Case study: a two-helix minibinder against a YolD-like family protein

The target was a YolD-like family protein from Terribacillus saccharophilus, and the binder was a 72-residue minibinder. All structures here are computed models, and whether a mutation strengthened, weakened or preserved binding was likewise judged by computation, not measured.

Target sequence: MNERGSIKWTSLMLPEHIQELKRLRQRQYDVNQPVLSEDQQEEIQRKVREAYESQAPVTVEYYENKRMHSVSGTIDKVNLTMRRVEISSRTGLDYITFNKISNIMFK

Starting design: QEREEERERRRERALQQWGDFLAMFMLLFMMMREAERMAARGGPEEARRAKRRVERMYREMVRERRRARQQQ

The two are predicted to dock like this:
Amino acid sequence: MNERGSIKWTSLMLPEHIQELKRLRQRQYDVNQPVLSEDQQEEIQRKVREAYESQAPVTVEYYENKRMHSVSGTIDKVNLTMRRVEISSRTGLDYITFNKISNIMFK
Amino acid sequence: QEREEERERRRERALQQWGDFLAMFMLLFMMMREAERMAARGGPEEARRAKRRVERMYREMVRERRRARQQQ
Repeated sequence: MNERGSIKWTSLMLPEHIQELKRLRQRQYDVNQPVLSEDQQEEIQRKVREAYESQAPVTVEYYENKRMHSVSGTIDKVNLTMRRVEISSRTGLDYITFNKISNIMFK
Repeated sequence: QEREEERERRRERALQQWGDFLAMFMLLFMMMREAERMAARGGPEEARRAKRRVERMYREMVRERRRARQQQ
């Protein structure tokens, strides 16, 4: 920062303005939840059963908080009341609601 | 504006229906596995009845899904 510009920075550096800049920057990465085709749904249906039955390691892609995420591990439990899978990995347990799953990949 | 709201409502309904369908599928799969365990333990007539019931429910679920796809 040069000396000539520093006086104006105090008015631009208000905490609420900094937070708004952070929100605007984050919104550029927001996505809508992907719409799954019938073929994709059938594939997920098959893979959830297969991964749960075999305990094979998988990578699950899912939608949460306006972002796509992924986690790798095993599907240890399927909670039907909560409609979610429980995935165990080296970092811990993750819970993913059925309708937020977008892809499953076997390792 | 109203078209956008209707598209969002349709998307939410479709996501709910898909989640419910996957839950039903996994429930029937687990029930079939339990029936198979009953049969393997020498569980005779009760195990056979349980398997027939699960098979009927599965066929009905698949039939309903096939009809839902054809409405598109």

The binder's helix 1 supplied most of the modelled interface. Trp18 lay against the target's Gln41, Ile44 and Asn99, while Leu22, Ala23, Phe25, Met26, Leu27, Phe29 and Met30 continued the largely hydrophobic face. These met a mixed surface: Phe98, Val78 and Leu80, but also Gln45, Arg49, Tyr52 and Glu53. Nearer the start of the helix, Leu15 touched the target's Gln33 and Asn99. Charged groups worked around the edge, with the binder's Asp20 paired to the target's Arg83, and Arg69 on helix 2 paired to the target's Glu38 and Glu42. Arg65, also on helix 2, hydrogen-bonded to Gln41.

The first candidate carried K51M, on helix 2. Binding to the target was what was examined, and the predicted result was a gain over the starting design. Neither Lys51 nor Met51 touched the target, so the contacts do not directly explain it. Elsewhere, Arg11, Leu15 and Trp18 gained contacts with the target's Asn32, Val35 and Leu36, while Leu15 lost a backbone hydrogen bond to Asn99. K51M was carried forward as the current lead.

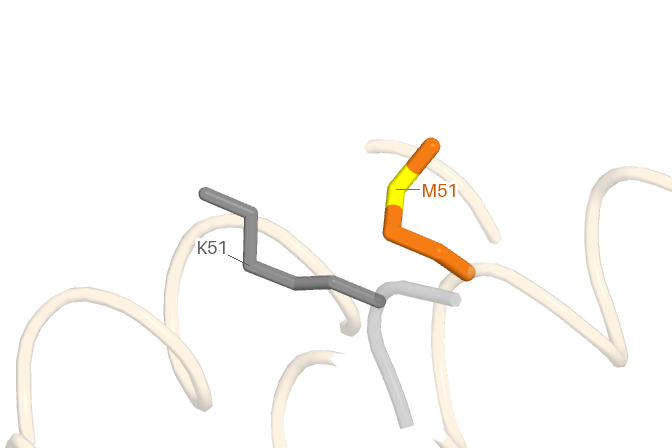
Close-up of K51M, with the old side chain in gray and the new one in orange; no target residue is close enough to be drawn. Each close-up shows one of several predicted models, with close polar atoms joined by dashes; a bond that most other predictions lack is treated as absent in the text.

The next candidate carried L27Y, in the middle of helix 1. The outcome logged was a binder likely looser than the current lead. Leu27 rested on the target's Leu80, and Tyr27 still did. Tyrosine is larger and carries a polar hydroxyl, which may suit this greasy contact less well. The lead stayed unchanged.

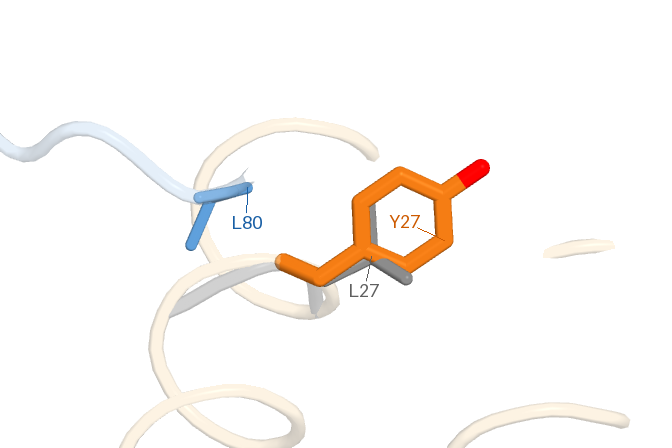
Close-up of L27Y beside the target's Leu80.

F21Y/M30F changed two helix 1 positions. Under this pair, predicted binding to the target was worse. Residue 21 kept its backbone hydrogen bond to the target's Gln45, and Phe30 kept Met30's contacts with Val78 and Leu80 while adding Tyr52. The binder's Arg65 lost a hydrogen bond to Gln45, which may have contributed, but the two mutations cannot be separated. The lead was kept.

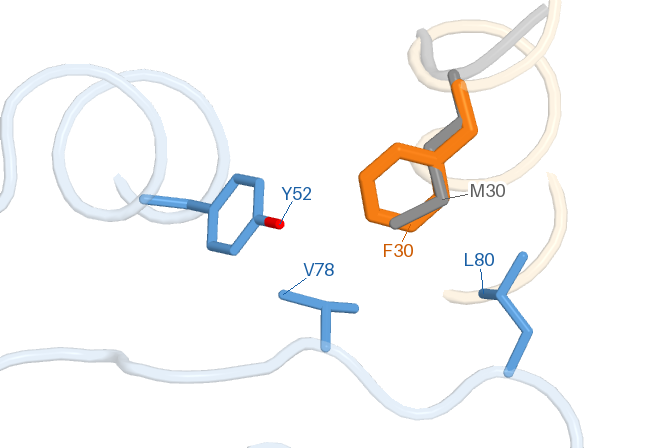
Close-up of M30F with the target's Tyr52, Val78 and Leu80.

D20N/F21Y also altered helix 1. Set against the current lead, it was predicted to be the worse binder. Asp20 had formed a salt bridge with the target's Arg83; neutral Asn20 kept only a hydrogen bond. Residue 21 again held its backbone hydrogen bond to Gln45. Losing the charge pairing is a possible cost, but the pair does not show which mutation mattered. Neither was carried forward.

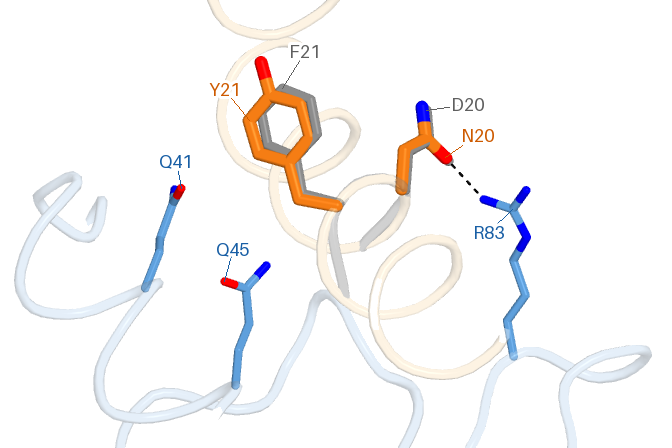
Close-up of D20N and F21Y with the target's Gln41, Gln45 and Arg83.

F29R/R65G touched both helices. With these changes, affinity for the target would probably decrease, and by a large margin. Phe29 had lain against the target's Arg49, Tyr52 and Glu53, and Arg65 had hydrogen-bonded to Gln41 and Gln45. The model gave no dependable placement for the variant, so its new contacts are unknown. Putting a positive charge where an aromatic ring had met Arg49 is a plausible reason. The lead stood.

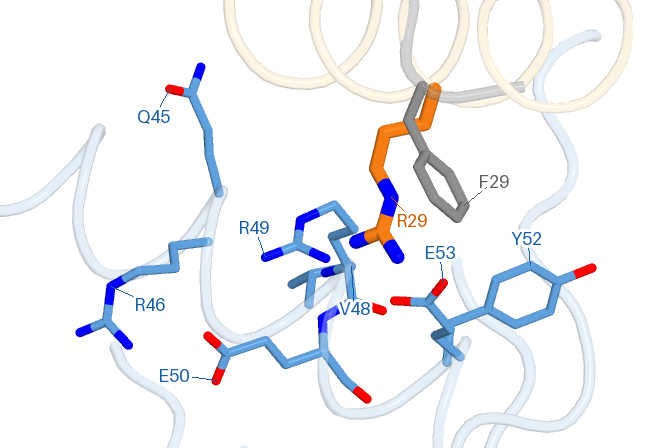
Close-up of F29R, laid onto the earlier design's pose, with the target's Gln45, Arg46, Val48, Arg49, Glu50, Tyr52 and Glu53.

F25Y/Q70A paired a helix 1 residue with one near the end of helix 2. Against the current lead, it likely tied on binding. Phe25 sat on the target's Gln45 and Arg49; Tyr25 kept both, added Arg46 and formed a hydrogen bond to Arg49. Residue 70 made no steady contact either way. The ring's preservation probably explains the tolerance at position 25. The lead did not change.

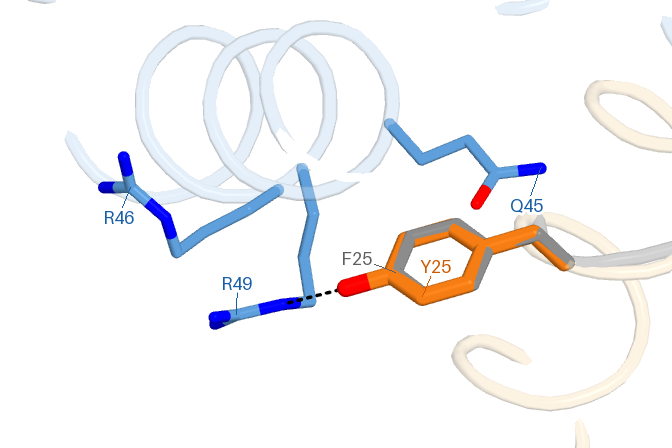
Close-up of F25Y with the target's Gln45, Arg46 and Arg49.

F21R/L22E/F29H replaced three hydrophobic residues on helix 1. Binding was examined for this triple variant, and the predicted result was a large loss relative to the current lead. Leu22 had covered the target's Gln45 and Phe98, and Phe29 had covered Arg49, Tyr52 and Glu53. No reliable pose emerged for the variant. Swapping so much hydrophobic surface for charged or polar groups likely undermined the interface, though no single change can be blamed. The lead remained.

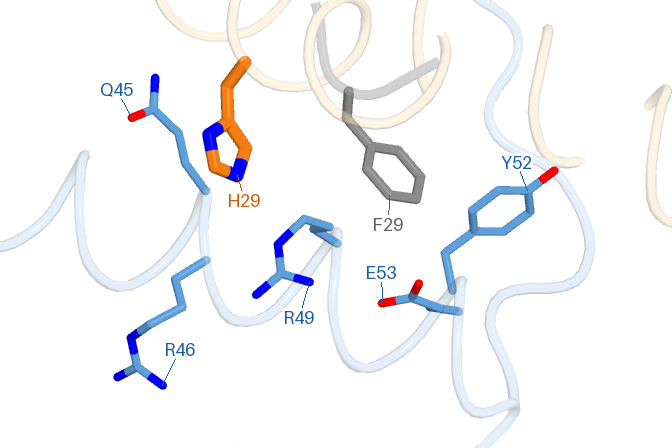
Close-up of F29H, laid onto the earlier design's pose, with the target's Gln45, Arg46, Arg49, Tyr52 and Glu53.

L22I/M30F/R65K made three changes that each kept the general character of the side chain. The logged outcome was a binder likely far looser than the current lead. Leu22 had met Gln45 and Phe98, Met30 had met Val78 and Leu80, and Arg65 had bonded to Gln41 and Gln45. The variant's placement was not dependable, so the contacts cannot explain the size of the loss or assign it. The lead was retained.

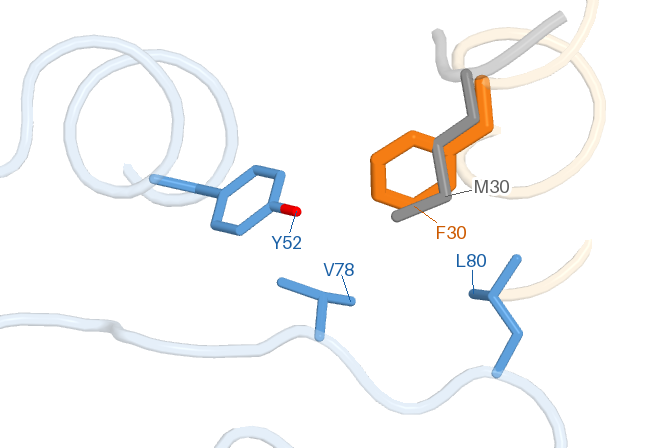
Close-up of M30F, laid onto the earlier design's pose, with the target's Tyr52, Val78 and Leu80.

R33I changed a residue toward the end of helix 1. Under this mutation, predicted binding to the target was essentially unaffected. Arg33 had paired with the target's Glu53, whereas Ile33 made no steady contact. The salt bridge therefore seems to add little net binding, perhaps because such edge pairings must compete with water. The lead was unchanged.

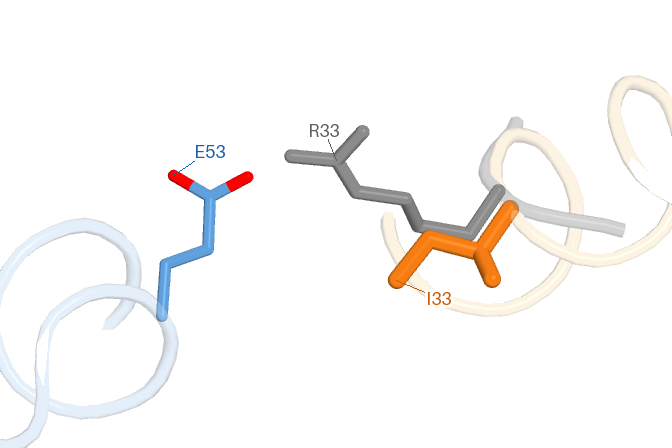
Close-up of R33I with the target's Glu53.

L15A/D20N/P44V combined two helix 1 changes with one at the start of helix 2. Set against the current lead, it was predicted to be the better binder. Ala15 made only slight contact with the target's Gln33 and Asn99, where Leu15 had sat on Gln33 and Val35. Asn20 exchanged the salt bridge with Arg83 for a hydrogen bond, Arg11 lost one to Gln33's backbone, and residue 44 touched nothing. These contacts do not explain the gain, nor can it be credited to one mutation. All three joined K51M in the new lead.

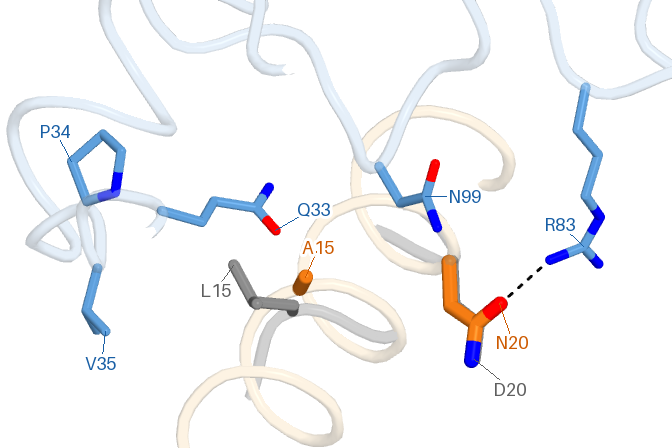
Close-up of L15A and D20N with the target's Gln33, Pro34, Val35, Arg83 and Asn99.

F25Y/R33M altered two helix 1 positions in this new background. With both in place, affinity for the target would probably stay put. Tyr25 kept Phe25's contacts with Gln45 and Arg49 and added a hydrogen bond to Arg49. Met33 gave up the salt bridge with the target's Glu53. Retained aromatic contact may account for the tolerance at 25, and the result again suggests that Arg33's pairing is dispensable. The lead stayed in place.

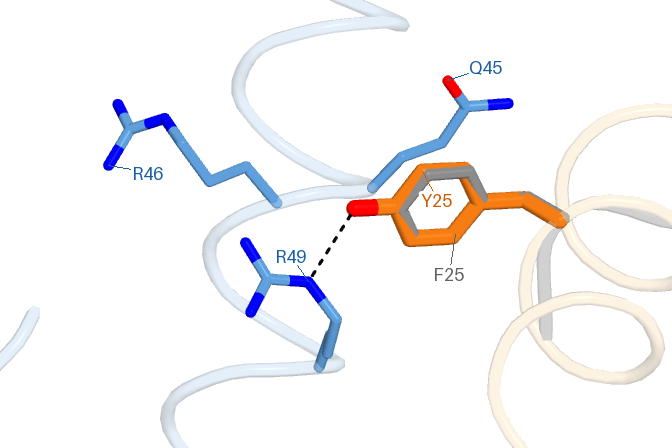
Close-up of F25Y with the target's Gln45, Arg46 and Arg49.

W18E/F29Q replaced two aromatic residues on helix 1. Against the current lead, it likely lost on binding, and heavily. Trp18 had spanned the target's Leu36, Gln41, Ile44, Gln45 and Asn99, with its side chain hydrogen-bonded to the backbone of Phe98 and Ile101. Phe29 had covered Arg49, Tyr52 and Glu53. The variant had no trustworthy pose. Smaller, polar side chains probably could not replace that aromatic surface, but the two effects are not separable. The lead was kept.

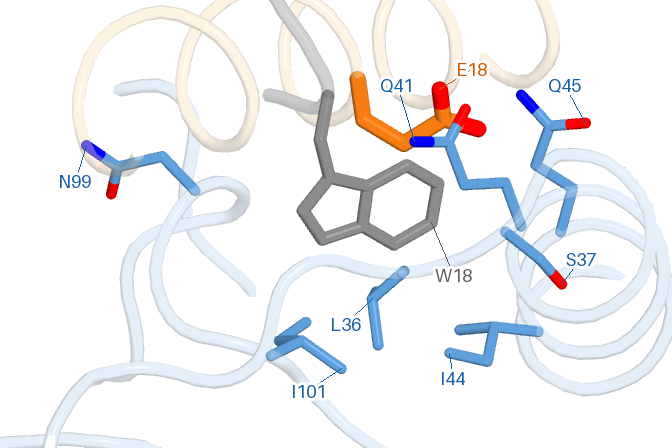
Close-up of W18E, laid onto the earlier design's pose, with the target's Leu36, Ser37, Gln41, Ile44, Gln45, Asn99 and Ile101.

W18Y/L27I/R65D spanned both helices. Binding was examined for this variant, and the predicted result was a large loss relative to the current lead. Tyr18 missed Trp18's contacts with Ile44 and Gln45 and its hydrogen bond to Phe98's backbone, while Ile27 still met Leu80. Asp65 lost contact with Glu38, Gln41 and Gln45. An acidic residue near the target's Glu38 and Glu42 is likely unfavorable, but the three changes came together. None was carried forward.

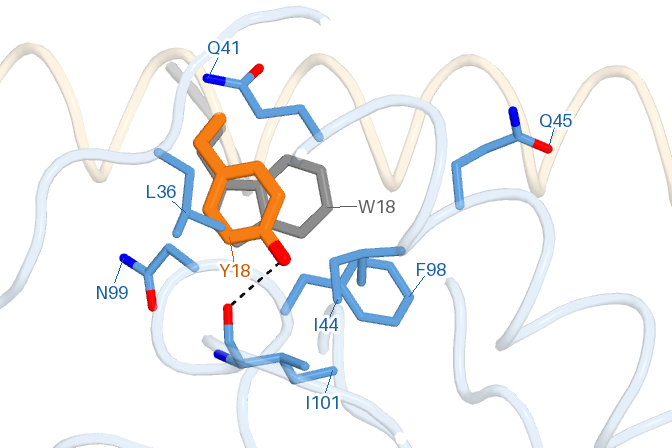
Close-up of W18Y with the target's Leu36, Gln41, Ile44, Gln45, Phe98, Asn99 and Ile101.

F25Y was then examined alone. The logged outcome was a binder likely on par with the current lead. Tyr25 held Gln45 and Arg49, added Arg46 and hydrogen-bonded to Arg49. The extra polar contact brought no predicted net gain, possibly because it replaced interactions with water. The lead remained as it was.

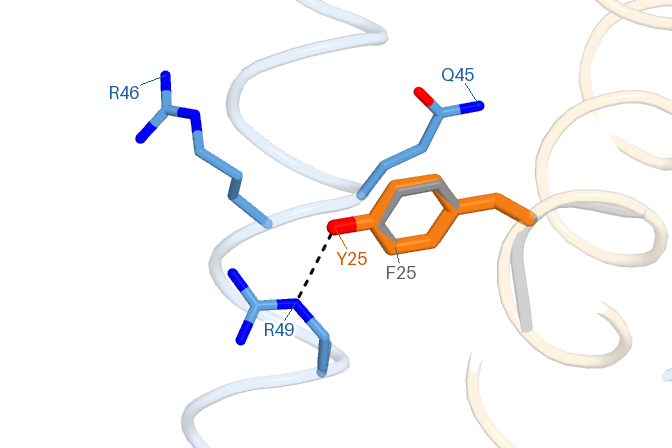
Close-up of F25Y, tested alone, with the target's Gln45, Arg46 and Arg49.

G19A added a methyl group on helix 1. Under this mutation, predicted binding to the target was about the same. Gly19 had only grazed the target's Phe98 and Asn99, and Ala19 met both more fully, while Arg11 lost its contact with Val35. The small gain and loss may have offset each other. The lead did not change.

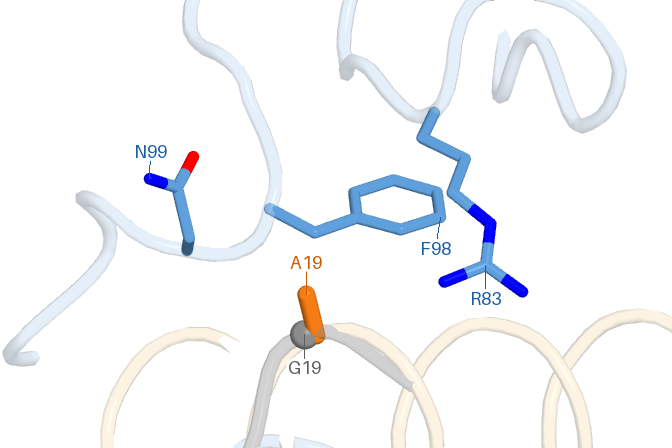
Close-up of G19A with the target's Arg83, Phe98 and Asn99.

F21Y/R65N paired a change on each helix. Set against the current lead, it was predicted to be the better binder. Tyr21 lay on the target's Gln41 and Gln45 in place of the earlier backbone hydrogen bond. Asn65 kept a hydrogen bond to Gln41 but lost those to Gln45 and the contact with Glu38. Arg66 now paired with Glu38, while Arg69 lost its own salt bridge there. This rearrangement may have helped, though credit cannot be divided. Both mutations entered the lead.

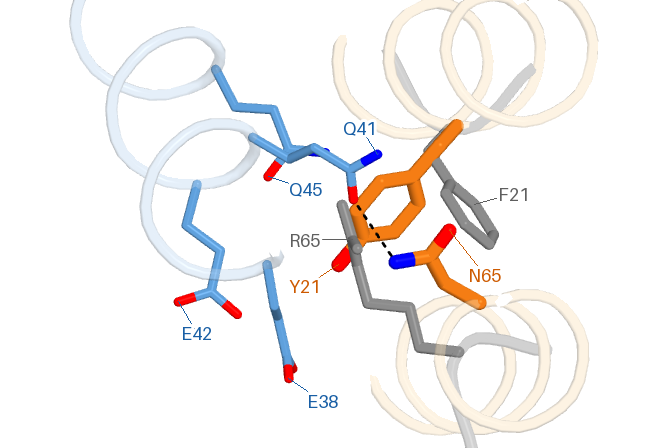
Close-up of F21Y and R65N with the target's Glu38, Gln41, Glu42 and Gln45.

A23P/L27I changed two residues within helix 1. With these in place, affinity for the target would probably decrease, and by a wide margin. Ala23 had touched the target's Arg83 and Phe98, and Leu27 had touched Leu80. No dependable pose was obtained. Proline disfavors the interior of a helix, so A23P may have disturbed the whole contact face, although L27I was present too. The lead stood.

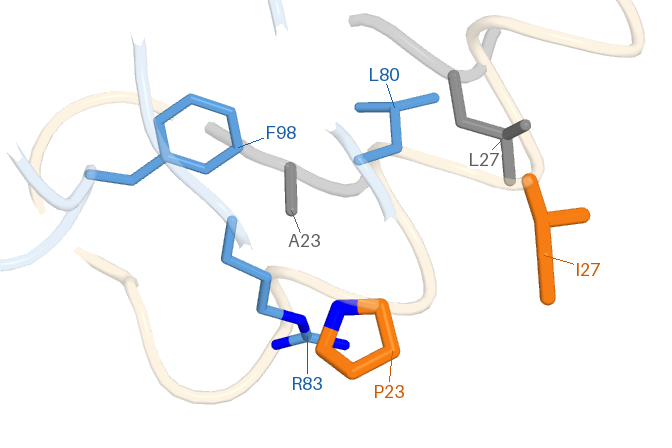
Close-up of A23P and L27I, laid onto the earlier design's pose, with the target's Leu80, Arg83 and Phe98.

F25Y was examined once more, now beside Tyr21 and Asn65. Against the current lead, it likely tied on binding. Tyr25 again kept Gln45 and Arg49 and gained a hydrogen bond to Arg49. Either aromatic ring appears to serve here, and the lead was left with Phe25.

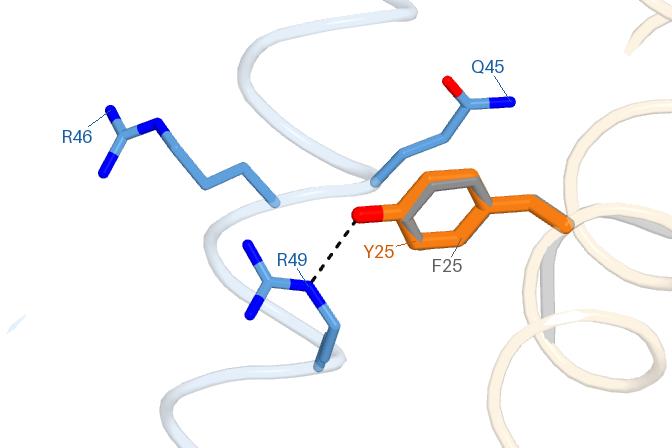
Close-up of F25Y in the later background, with the target's Gln45, Arg46 and Arg49.

The overall best design therefore carried L15A/D20N/F21Y/P44V/K51M/R65N, and was predicted to bind far better than the starting design.

Final design: QEREEERERRRERAAQQWGNYLAMFMLLFMMMREAERMAARGGVEEARRAMRRVERMYREMVRENRRARQQQ

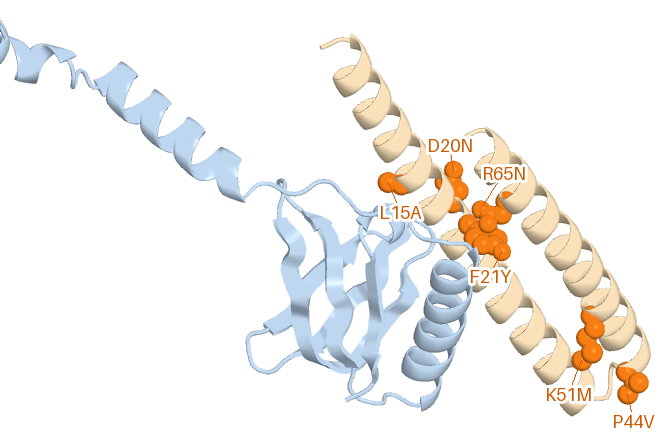
The whole final complex, with the target in pale blue, the binder in pale orange and the side chains that differ from the start as orange spheres.

The predictions favor a binder whose first helix presents a continuous hydrophobic and aromatic face. Trp18 is its broadest contact, and both replacements, Glu and Tyr, accompanied large predicted losses. Phe29 belongs against Arg49, Tyr52 and Glu53; Arg, His and Gln there all coincided with large losses, though never alone. Leucine is favored at 27, where Tyr alone was worse, and at 22, where Glu and Ile appeared only in poor combinations. Met30 is also best kept on present evidence, and proline at 23 best avoided.

Position 25 needs an aromatic ring, and Phe and Tyr look interchangeable. Position 21 depends on context: Tyr accompanied losses beside M30F or D20N, but a gain beside R65N. Asn20 likewise appeared in both a worse and a better combination, so a salt bridge to Arg83 does not seem essential. Arg33's pairing with Glu53 looks optional.

On helix 2, the target's acidic Glu38 and Glu42 favor positive partners such as Arg66 and Arg69. Asn65 can bond to Gln41, whereas Gly, Lys and Asp at 65 all appeared in much weaker combinations. The safest course is to protect the hydrophobic core of helix 1, avoid placing charge within it or acid beside Glu38, and explore the edges. Even residues without target contact deserve testing, since K51M alone brought a predicted gain that its contacts do not explain.